Interviewer: What is the target?

Designer: An acyl-CoA thioesterase from Pirellulaceae; the sequence may be one domain of it. Enzymes of this family cut the thioester bond that joins an acyl chain to coenzyme A.

Interviewer: Here are the two starting chains, each numbered from its first residue.
Target sequence: MPPTADRPNELAGYLALVTLPVQWGDQDAFGHVNNAVPLRWFESSRIVLLEEHDLSHLMGEGELVPLVASITCNYRRQITYPDAVCIGTRVAELRHSRMTLSHAVYSRQQRQIVADGQTVVVFYNRAKQRPTRVPVELRERLAPAGVTAPAGSSSPTPDQG
Starting binder, 63 residues: MDDDDWLTITFKLVFKNSDGDRFVFTVTLRASEDYPDEDSFLDALLELAAKNPGAKRLRLFRA

This is the structural model for those sequences.
């Protein structure tokens, strides 16, 4: 993460901020970034979130497998080269066996959020092939602010449009 | 936010483990009316379907 880069106000409250250049090749024949690309940006920001909190060992190398069960993406504005995007990720909810992440993509060229959405991760036991609890160390490091109970908590209101 | 005017596509990818347990991967893509790129939506859906490591077959029943 850039240590001193200005953080857009639209991404206040996000835990992981990833800044990436938009590549010329991200565009398709219609002259804008292909709609698959923001989904890759969500993934990149999720990985950075885990790395920044020393949770890289949870990326599926052991008995525990984080499985993406759901992705939602809202496409608000088309993105074109040249640009740079800042992707924010925050934990919206932790339940027994699942983590919901909220993502937002800020375009520096347009100075606004151009895409946002959520990823739901279910933690899966490889040997037993069934869901298992969210690891304690993940809860301890990533629990949403002001939430101490693992189940039933509502996410804080994220609304700053 | 007026979600009634947005184009929304939802699909589900279903795969099963050897014990018969089902795992469903749900994708919801939404575009505002000012975002008129429906063909690129299909590209996104096809890429997600192709990249899911547990999905050998696309199954839409009961989805």
């Amino acid at each position: 993460m850039p240590p001193t880069a200005d953080r857009p106000n639209e991404l206040a409250g996000y835990l992981a901020l990833v800044t990436l250049p938009v590549q010329w090749g991200d565009q398709d024949a219609f002259g804008h970034v292909n709609n698959a690309v923001p989904l890759r940006w969500f993934e990149s920001s999720r990985i950075v979130l885990l790395e920044e909190h020393d949770l890289s060992h949870l990326m599926g190398e052991g008995e525990l497998v984080p499985l993406v069960a759901s992705i939602t993406c809202n496409y608000r504005r088309q993105i074109t080269y040249p640009d740079a995007v800042c992707i924010g990720t925050r934990v919206a909810e932790l339940r027994h066996s699942r983590m919901t992440l909220s993502h937002a993509v800020y375009s520096r060229q347009q100075r606004q959020i151009v895409a946002d959405g959520q990823t739901v991760v279910v933690f899966y036991n490889r040997a037993k092939q069934r869901p298992t609890r969210v690891p304690v160390e993940l809860r301890e490091r990533l629990a949403p602010a002001g939430v101490t109970a693992p189940a039933g908590s509502s996410s804080p209101t994220p609304d700053q449009g | 936010m007026d979600d009634d005017d947005w184009l929304t596509i939802t699909f589900k990818l279903v795969f099963k483990n050897s014990d018969g347990d089902r795992f469903v991967f749900t994708v919801t893509l939404r575009a505002s009316e000012d975002y008129p790129d429906e063909d690129s939506f299909l590209d996104a859906l096809l890429e997600l379907a192709a990249k899911n490591p547990g999905a050998k077959r696309l199954r839409l029943f009961r989805a």

Interviewer: Where does the binder sit?

Designer: Mainly along the target's strand from Leu64 to Tyr75, with the helix around Ala36 and Leu39 on one side and Tyr124 and Gln129 on another. The binder's second strand, residues 25 to 32, pairs with the target's strand backbone to backbone, and its first helix, from Ser40 to Leu48, lies over the target's helix. Both the structures and the binding outcomes discussed here are computed estimates; nothing has been measured.

Interviewer: The first mutant carries three edits: threonine 28 to isoleucine, tyrosine 35 to tryptophan and alanine 44 to asparagine. Is it predicted to bind more tightly or more loosely than the parent?

Designer: In the parent, the binder's Thr28 pairs through its backbone with the target's Ile71 and Cys73 and touches Thr72. Tyr35, in a loop, hydrogen-bonds to the target's Asn35 and covers Tyr75 through Gln78. Ala44, on the first helix, touches Asn35 and Ala36. The prediction is tighter binding, by a plain margin, so all three edits carry forward. Ile28 keeps its contacts, Trp35 now meets only Tyr75, and Asn44 hydrogen-bonds to the target's Asn34. That new polar contact may help, but the binder also shifts, and the edits can't be credited separately.

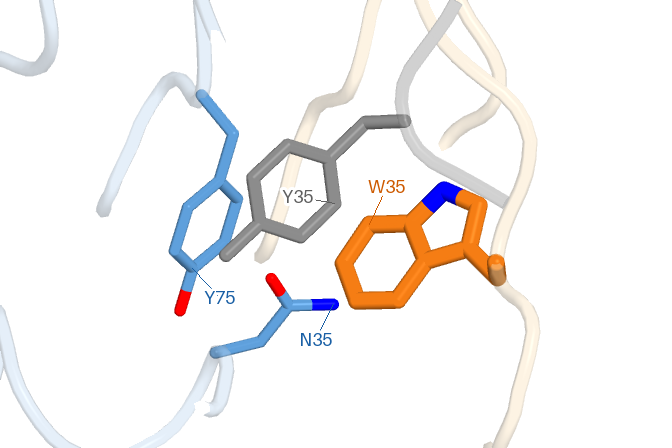
Tyrosine 35 to tryptophan near the target's Asn35 and Tyr75, with the old binder laid onto the new pose; the old side chain is gray, the new one orange and the target's residues blue. In every panel, a dashed line is a polar contact in that particular model; the discussion ignores those that don't recur across predictions.

Interviewer: Next, phenylalanine 41 to alanine, alone. Is that a predicted gain or loss for binding?

Designer: Phe41 is on the binder's first helix, against the target's Asn35, Ala36 and Leu39. The edit is a predicted loss, and a large one; the parent stays. The model can't place this mutant reliably, so there are no new contacts to read. The likely reason is that alanine is too small to replace the aromatic ring's nonpolar surface.

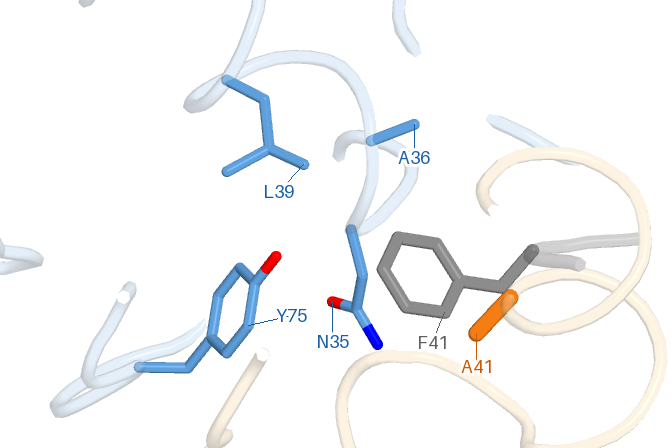
Phenylalanine 41 to alanine, laid onto the earlier design's pose, with the target's Asn35, Ala36, Leu39 and Tyr75.

Interviewer: Now aspartate 21 to asparagine, arginine 22 to glutamate and asparagine 52 to phenylalanine, together. Are they expected to strengthen, weaken or preserve binding?

Designer: The binder's Asp21 and Arg22, on the second strand, have no steady contact with the target. Asn52, in the loop after the first helix, hydrogen-bonds through its side chain to the backbone of the target's Val68. The trio weakens binding, by this estimate, and the parent is kept. Again no dependable pose comes back. Phenylalanine's side chain can't form Asn52's hydrogen bond, which may contribute, but nothing here separates the three edits.

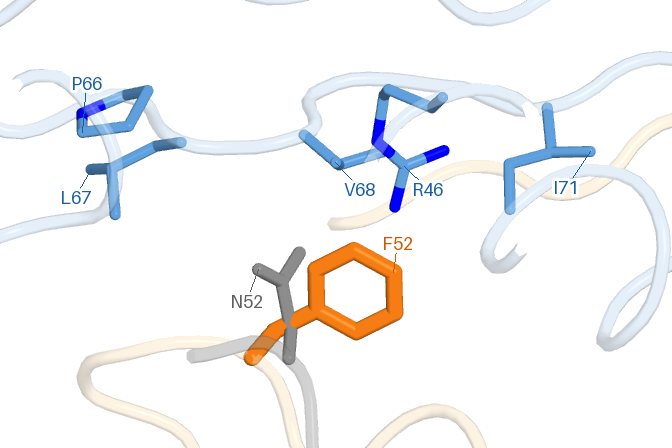
Asparagine 52 to phenylalanine, with the target's Arg46, Pro66, Leu67, Val68 and Ile71.

Interviewer: Leucine 48 to tyrosine. Is the prediction tighter or looser than the parent?

Designer: Leu48 is on the binder's first helix, resting on the target's Leu39 and Arg40. Looser, the model predicts, so the edit is dropped. The mutant's placement is too uncertain to list contacts. Tyrosine is bulkier and brings a polar hydroxyl, which may suit the spot beside Leu39 less well than a compact nonpolar side chain.

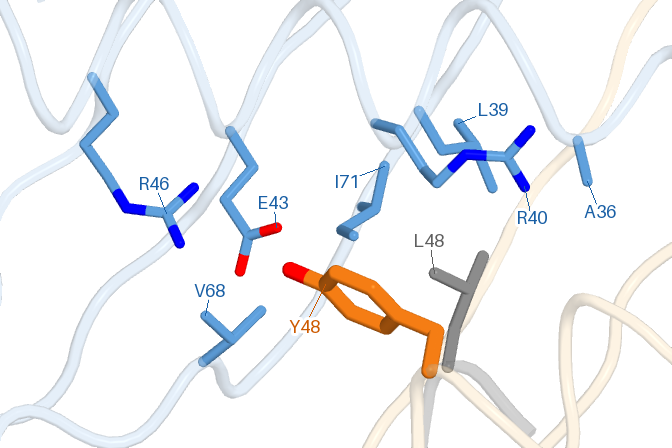
Leucine 48 to tyrosine, with the target's Ala36, Leu39, Arg40, Glu43, Arg46, Val68 and Ile71.

Interviewer: Aspartate 37 to phenylalanine. A predicted gain or a loss?

Designer: Asp37 is in the binder's loop before the first helix, and in the parent it touches the target's Phe30. The edit is a predicted gain, of plain size, and it carries forward. Phe37 now lies against the target's Asn35 and Tyr75, while the binder's Trp35 picks up a hydrogen bond to Asn35 and contacts with Arg76 and Arg77. A nonpolar ring probably suits Tyr75's aromatic face better than a charged side chain does.

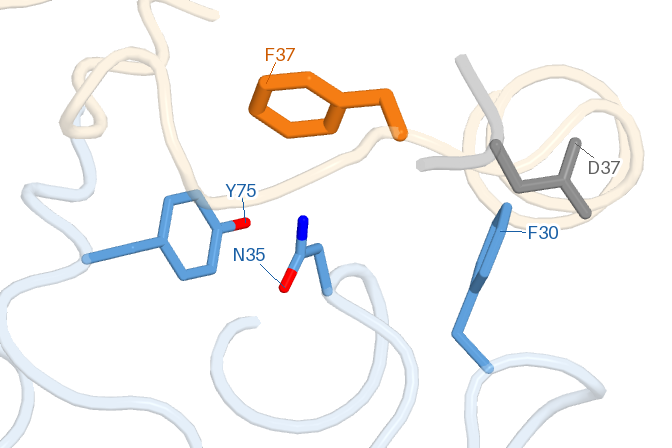
Aspartate 37 to phenylalanine, with the target's Phe30, Asn35 and Tyr75.

Interviewer: Serine 40 to glutamine. Your best estimate: stronger, weaker or unchanged?

Designer: Ser40 opens the binder's first helix and only grazes the target's Asn34. Weaker, by this estimate, and the parent stands. Gln40 finds no steady partner. Elsewhere the picture is mixed: the binder's Ser32 gains hydrogen bonds to Tyr75, but Trp35 loses its hydrogen bond to Asn35 and its contact with Arg76. The longer side chain may be crowding a tight spot, though the contacts don't settle it.

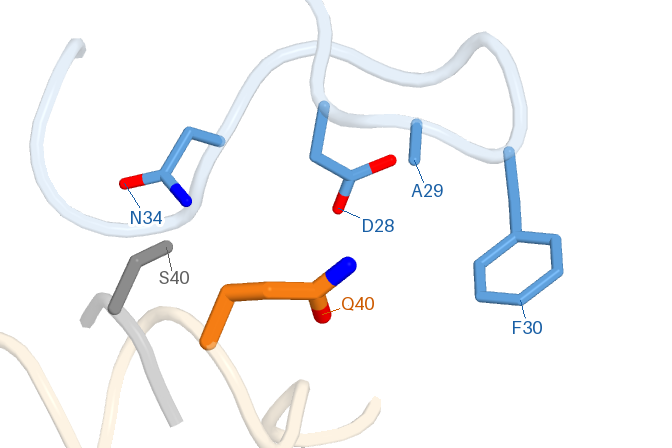
Serine 40 to glutamine, with the target's Asp28, Ala29, Phe30 and Asn34.

Interviewer: Arginine 57 to asparagine. Is this mutant predicted to bind more tightly or more loosely?

Designer: Arg57, on the binder's second helix, hydrogen-bonds through its side chain to the backbones of the target's Gly60, Gly62 and Leu64. It also touches Glu61 and Val65, and sits near the like-charged Arg126. More loosely, by prediction, and the parent is kept. Asn57 has no steady contact left. Asparagine is polar but shorter and uncharged, so it probably can't reach what arginine holds.

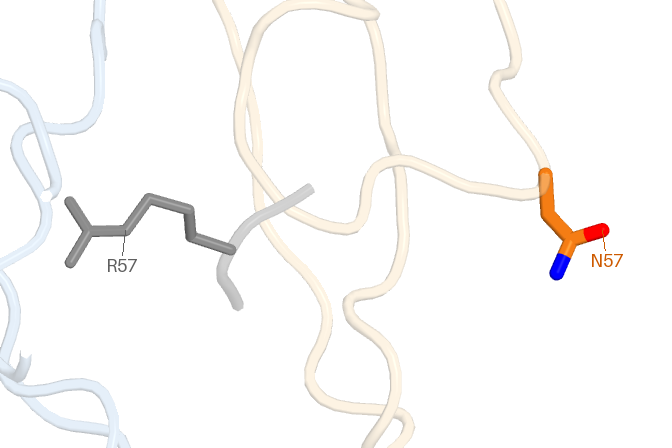
Arginine 57 to asparagine, with the old binder laid onto the new pose and no target residue close enough to be drawn.

Interviewer: A triple mutant: tryptophan 35 to leucine, glycine 54 to phenylalanine and arginine 59 to phenylalanine. A predicted gain or a loss?

Designer: The parent's Trp35 hydrogen-bonds to the target's Asn35 and covers Tyr75 through Gln78. Gly54, on the second helix, grazes Val65, Pro66 and Leu67, and Arg59 sits near the like-charged Arg126. A loss, the model says, and a large one; none of the edits is kept. Leu35 retains only Tyr75, and Phe59 meets nothing steady. Phe54 does gain Leu67, Tyr124 and Gln129, yet that doesn't rescue the mutant. Leucine offers less surface than tryptophan and no hydrogen bond, which may matter, but the blame can't be divided.

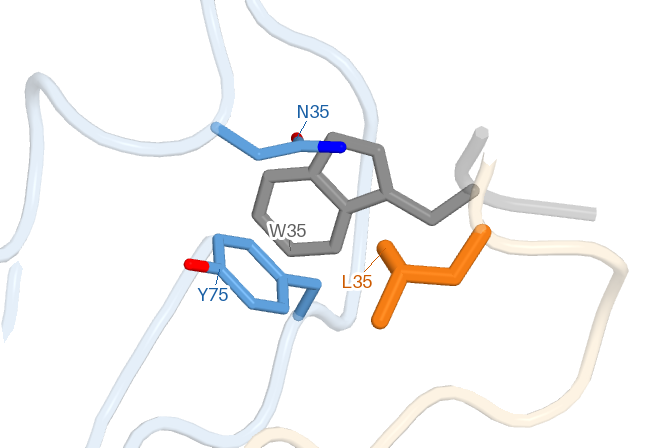
Tryptophan 35 to leucine, with the old binder laid onto the new pose, near the target's Asn35 and Tyr75.

Interviewer: Arginine 30 to tyrosine. Is it expected to strengthen, weaken or preserve binding?

Designer: Arg30 is in the middle of the binder's second strand. Its backbone pairs with the target's Cys73 and Tyr75, and its side chain hydrogen-bonds to Asn74. The edit weakens binding, by this estimate, and is not kept. Tyr30 keeps the backbone pairing and touches Thr72 and Asn74, but the side chain's hydrogen bond is gone. The binder also shifts, and its Trp6 lets go of Asn74 and Arg76. Losing those polar and aromatic contacts is the likely cost.

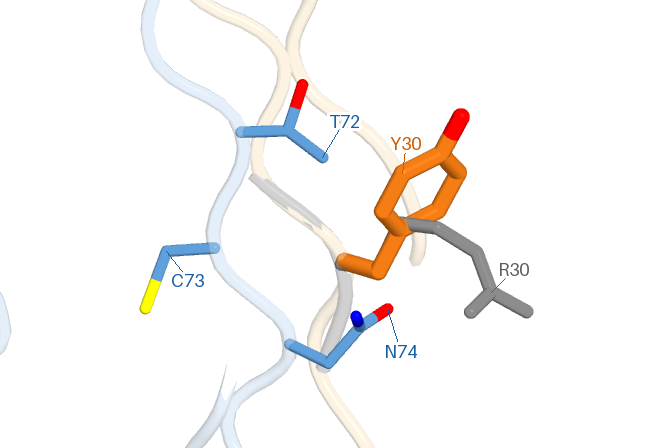
Arginine 30 to tyrosine, with the target's Thr72, Cys73 and Asn74.

Interviewer: Leucine 60 to methionine. Is the prediction tighter or looser than the parent?

Designer: Leu60, in a loop near the binder's end, just brushes the target's Leu67. Looser, by prediction, so the parent remains. Met60 has no steady contact, and the binder's Arg57 loses its hydrogen bond to Gly60 and its contact with Val65. Such a small swap at so slight a contact doesn't readily explain the result; the disturbance at Arg57 may be part of it.

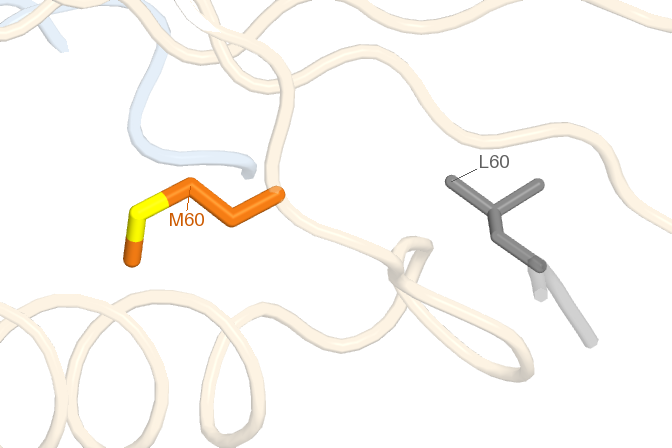
Leucine 60 to methionine, with the old binder laid onto the new pose and no target residue close enough to be drawn.

Interviewer: Three together: alanine 31 to aspartate, glutamate 38 to tyrosine and alanine 55 to glycine. A predicted gain or a loss?

Designer: The binder's Ala31, on the second strand, rests on the target's Tyr75. Glu38, in the loop before the first helix, touches Asp28 and Phe30 despite sharing Asp28's negative charge. Ala55, on the second helix, grazes Leu67. A large loss is predicted, and the parent stays. No trustworthy pose emerges. Aspartate would put a charge where a small nonpolar residue meets Tyr75, a plausible problem, but the edits can't be told apart.

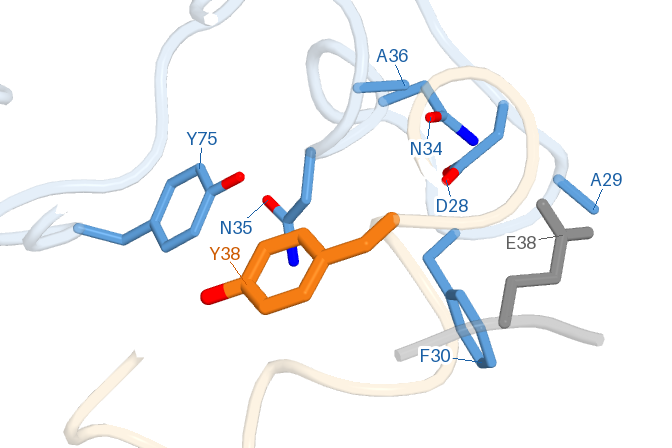
Glutamate 38 to tyrosine, laid onto the earlier design's pose, with the target's Asp28, Ala29, Phe30, Asn34, Asn35, Ala36 and Tyr75.

Interviewer: Asparagine 52 to valine, alone this time. Your estimate: stronger, weaker or unchanged?

Designer: The binder's Asn52 still hydrogen-bonds to the backbone of the target's Val68 and rests on that residue. Much weaker, by this estimate, and the edit is dropped. Val52 leans on Leu67 instead, and Arg57 again loses Gly60 and Val65. Valine's side chain can't hydrogen-bond, so the lost polar link is the likely reason.

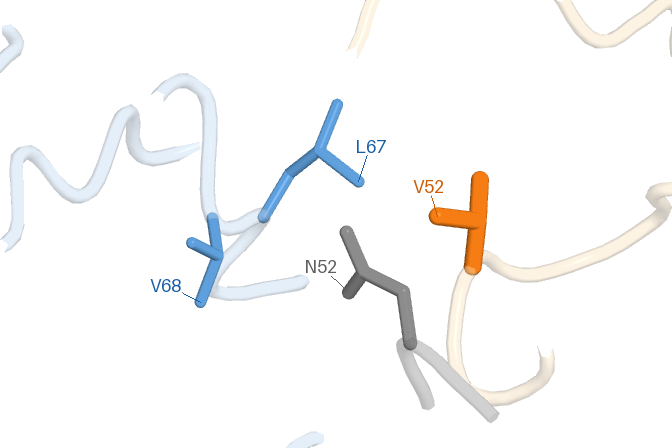
Asparagine 52 to valine, with the target's Leu67 and Val68.

Interviewer: Arginine 57 to leucine. Is it predicted to bind more tightly or more loosely?

Designer: The parent's Arg57 makes the same hydrogen bonds to the backbones of the target's Gly60, Gly62 and Leu64. More loosely, the model expects, and the parent is kept. Leu57 has no steady contact, and Asn52 loses its hydrogen bond to Val68. A nonpolar side chain can't replace arginine's hydrogen bonds, and moving a positive charge away from Arg126 evidently doesn't compensate in the prediction.

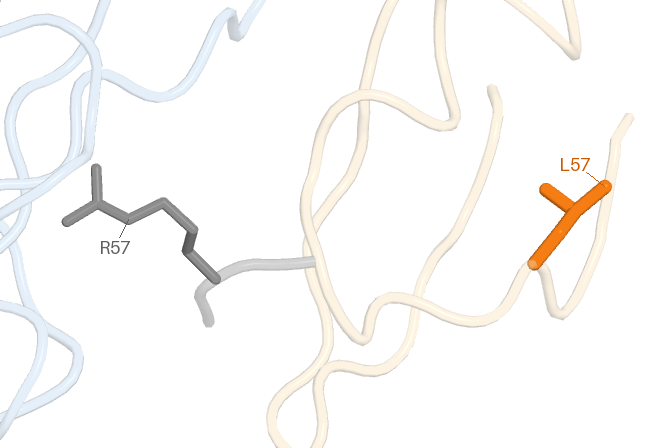
Arginine 57 to leucine, with the old binder laid onto the new pose and no target residue close enough to be drawn.

Interviewer: Leucine 29 to alanine. A predicted gain or a loss?

Designer: Leu29, on the binder's second strand, lies against the target's Tyr75. A gain, by prediction, of plain size, and the edit carries forward. Ala29 only skims Cys73 and Tyr75, so the position itself loses contact. Meanwhile the binder's Ser32 gains hydrogen bonds to the backbones of Tyr75 and Arg76, though Trp35 gives up its hydrogen bond to Asn35. Perhaps the smaller side chain lets the strand settle better, but the contacts explain this only in part.

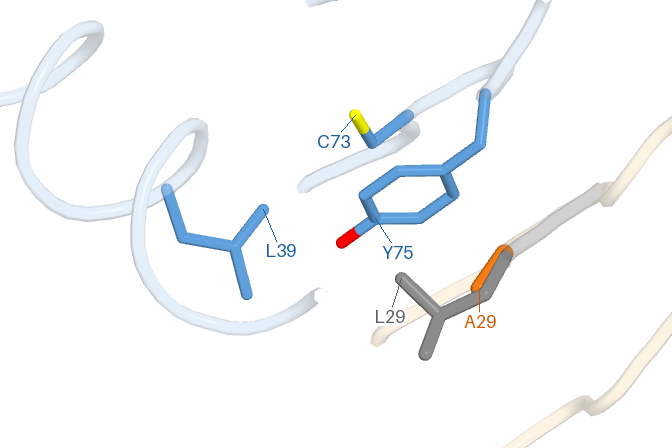
Leucine 29 to alanine, with the target's Leu39, Cys73 and Tyr75.

Interviewer: Phenylalanine 25 to leucine. Is it expected to strengthen, weaken or preserve binding?

Designer: Phe25, at the start of the pairing strand, rests on the target's Val68 and Ile71. The edit weakens binding, by this estimate, and by a large margin; the parent stays. Leu25 touches Val68 and Ser70 but not Ile71, and the binder shifts, with Phe41 moving from Tyr75 to Ala36. Leucine is also nonpolar, so the likely shortfall is the size of the aromatic ring.

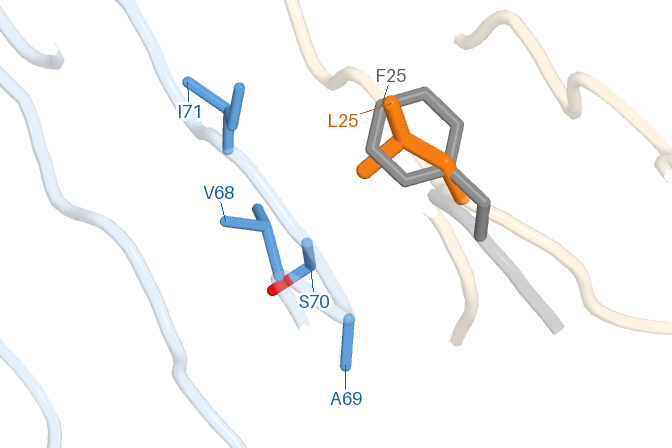
Phenylalanine 25 to leucine, with the target's Val68, Ala69, Ser70 and Ile71.

Interviewer: Phenylalanine 41 to alanine again, now in the newer parent. Is the prediction tighter or looser?

Designer: Here Phe41 lies against the target's Asn35 and Tyr75. Much looser, by prediction, so phenylalanine stays. Ala41 keeps Asn35 but loses Tyr75. The reading is as before: too little nonpolar surface remains, even though Asn44 gains a hydrogen bond to Asn34.

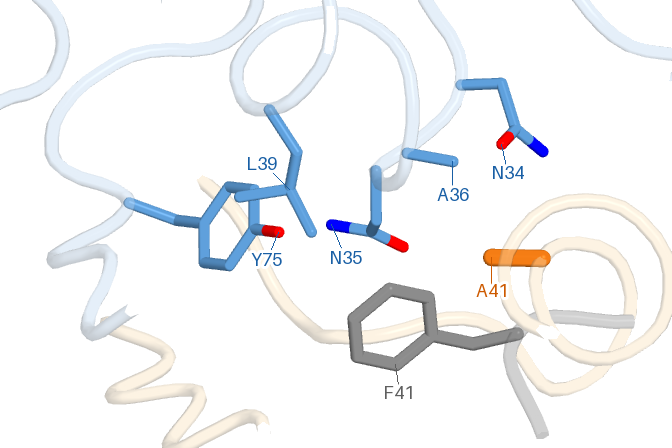
Phenylalanine 41 to alanine in the newer parent, with the target's Asn34, Asn35, Ala36, Leu39 and Tyr75.

Interviewer: Arginine 57 to methionine. A predicted gain or a loss?

Designer: Arg57 now forms a salt bridge with the target's Glu61 as well as its three backbone hydrogen bonds. A loss, the model predicts, and a large one; the parent is kept. Met57 has no steady contact, and the binder shifts, costing Ser32 its hydrogen bonds to Tyr75. Methionine is long but uncharged, so length alone probably isn't enough here.

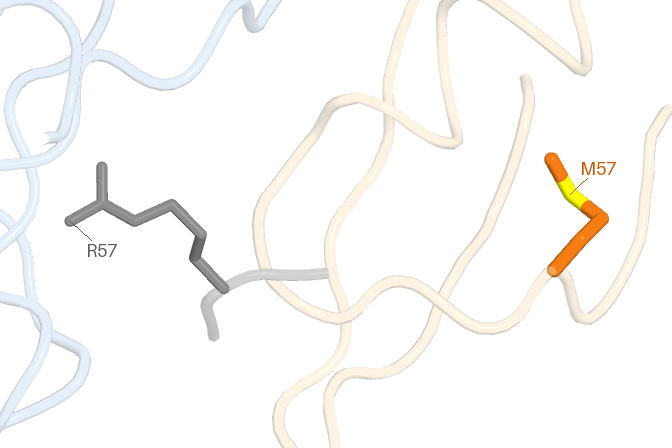
Arginine 57 to methionine, with the old binder laid onto the new pose and no target residue close enough to be drawn.

Interviewer: Tryptophan 6 to tyrosine, asparagine 52 to phenylalanine and arginine 59 to leucine, together. Your estimate: stronger, weaker or unchanged?

Designer: The binder's Trp6, on its first strand, covers the target's Asn74, Tyr75 and Arg76. Asn52 hydrogen-bonds to Val68's backbone, and Arg59 sits near Arg126. Much weaker, by this estimate, and the parent stands. Tyr6 keeps only Asn74, Phe52 touches Val68 without the hydrogen bond, and Leu59 finds nothing steady. Lost aromatic surface and a lost polar link both fit, but they can't be weighed separately.

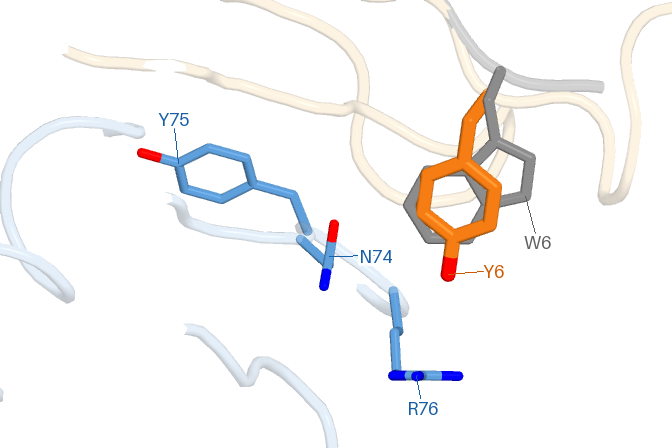
Tryptophan 6 to tyrosine, with the target's Asn74, Tyr75 and Arg76.

Interviewer: Which design stands as the best overall?

Designer: The one with leucine 29 to alanine, which also carries isoleucine 28, tryptophan 35, phenylalanine 37 and asparagine 44. It is predicted to bind far better than the starting design, with a confidently modelled interface, though whether it really binds is unknown.
Final binder: MDDDDWLTITFKLVFKNSDGDRFVFTVIARASEDWPFEDSFLDNLLELAAKNPGAKRLRLFRA

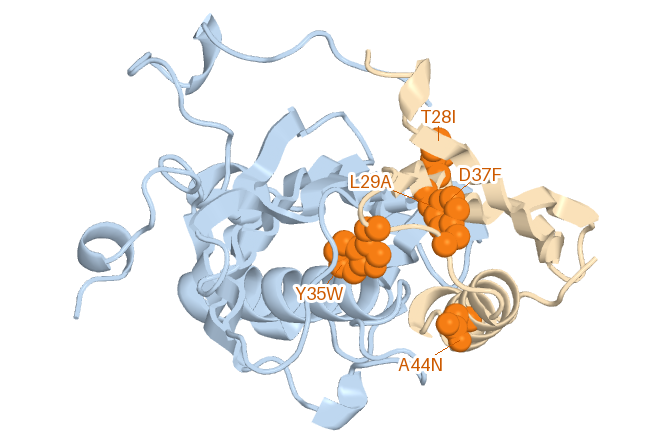
The whole final complex, with the target pale blue, the binder pale orange and the side chains that differ from the start shown as orange spheres.

Interviewer: So what does this target want from a binder?

Designer: The predictions favor a strand that pairs with the target's Ala69 to Tyr75, held by well-chosen side chains. Large aromatics belong at 25, over Val68 and Ile71, and at 41, by Asn35 and Tyr75; shrinking either is predicted to cost a lot. Phenylalanine is favored over aspartate at 37, near Tyr75, and leucine over tyrosine at 48, beside Leu39.

Interviewer: And the polar positions?

Designer: Arginine at 57 is the clearest: in the models, asparagine, leucine and methionine all lose its hold on the loop from Gly60 to Leu64. Asparagine at 52 should keep its hydrogen bond to Val68's backbone, and arginine at 30 its link to Asn74.

Interviewer: What should a designer avoid?

Designer: Adding bulk without a partner, as with glutamine at 40, and assuming more contact is always better, since the predictions prefer alanine to leucine at 29. Even leucine 60, with its slight contact, is favored over methionine. Tryptophan at 6 and 35, isoleucine at 28 and asparagine at 44 look reasonable, but they were only changed alongside other edits, so their own worth remains open.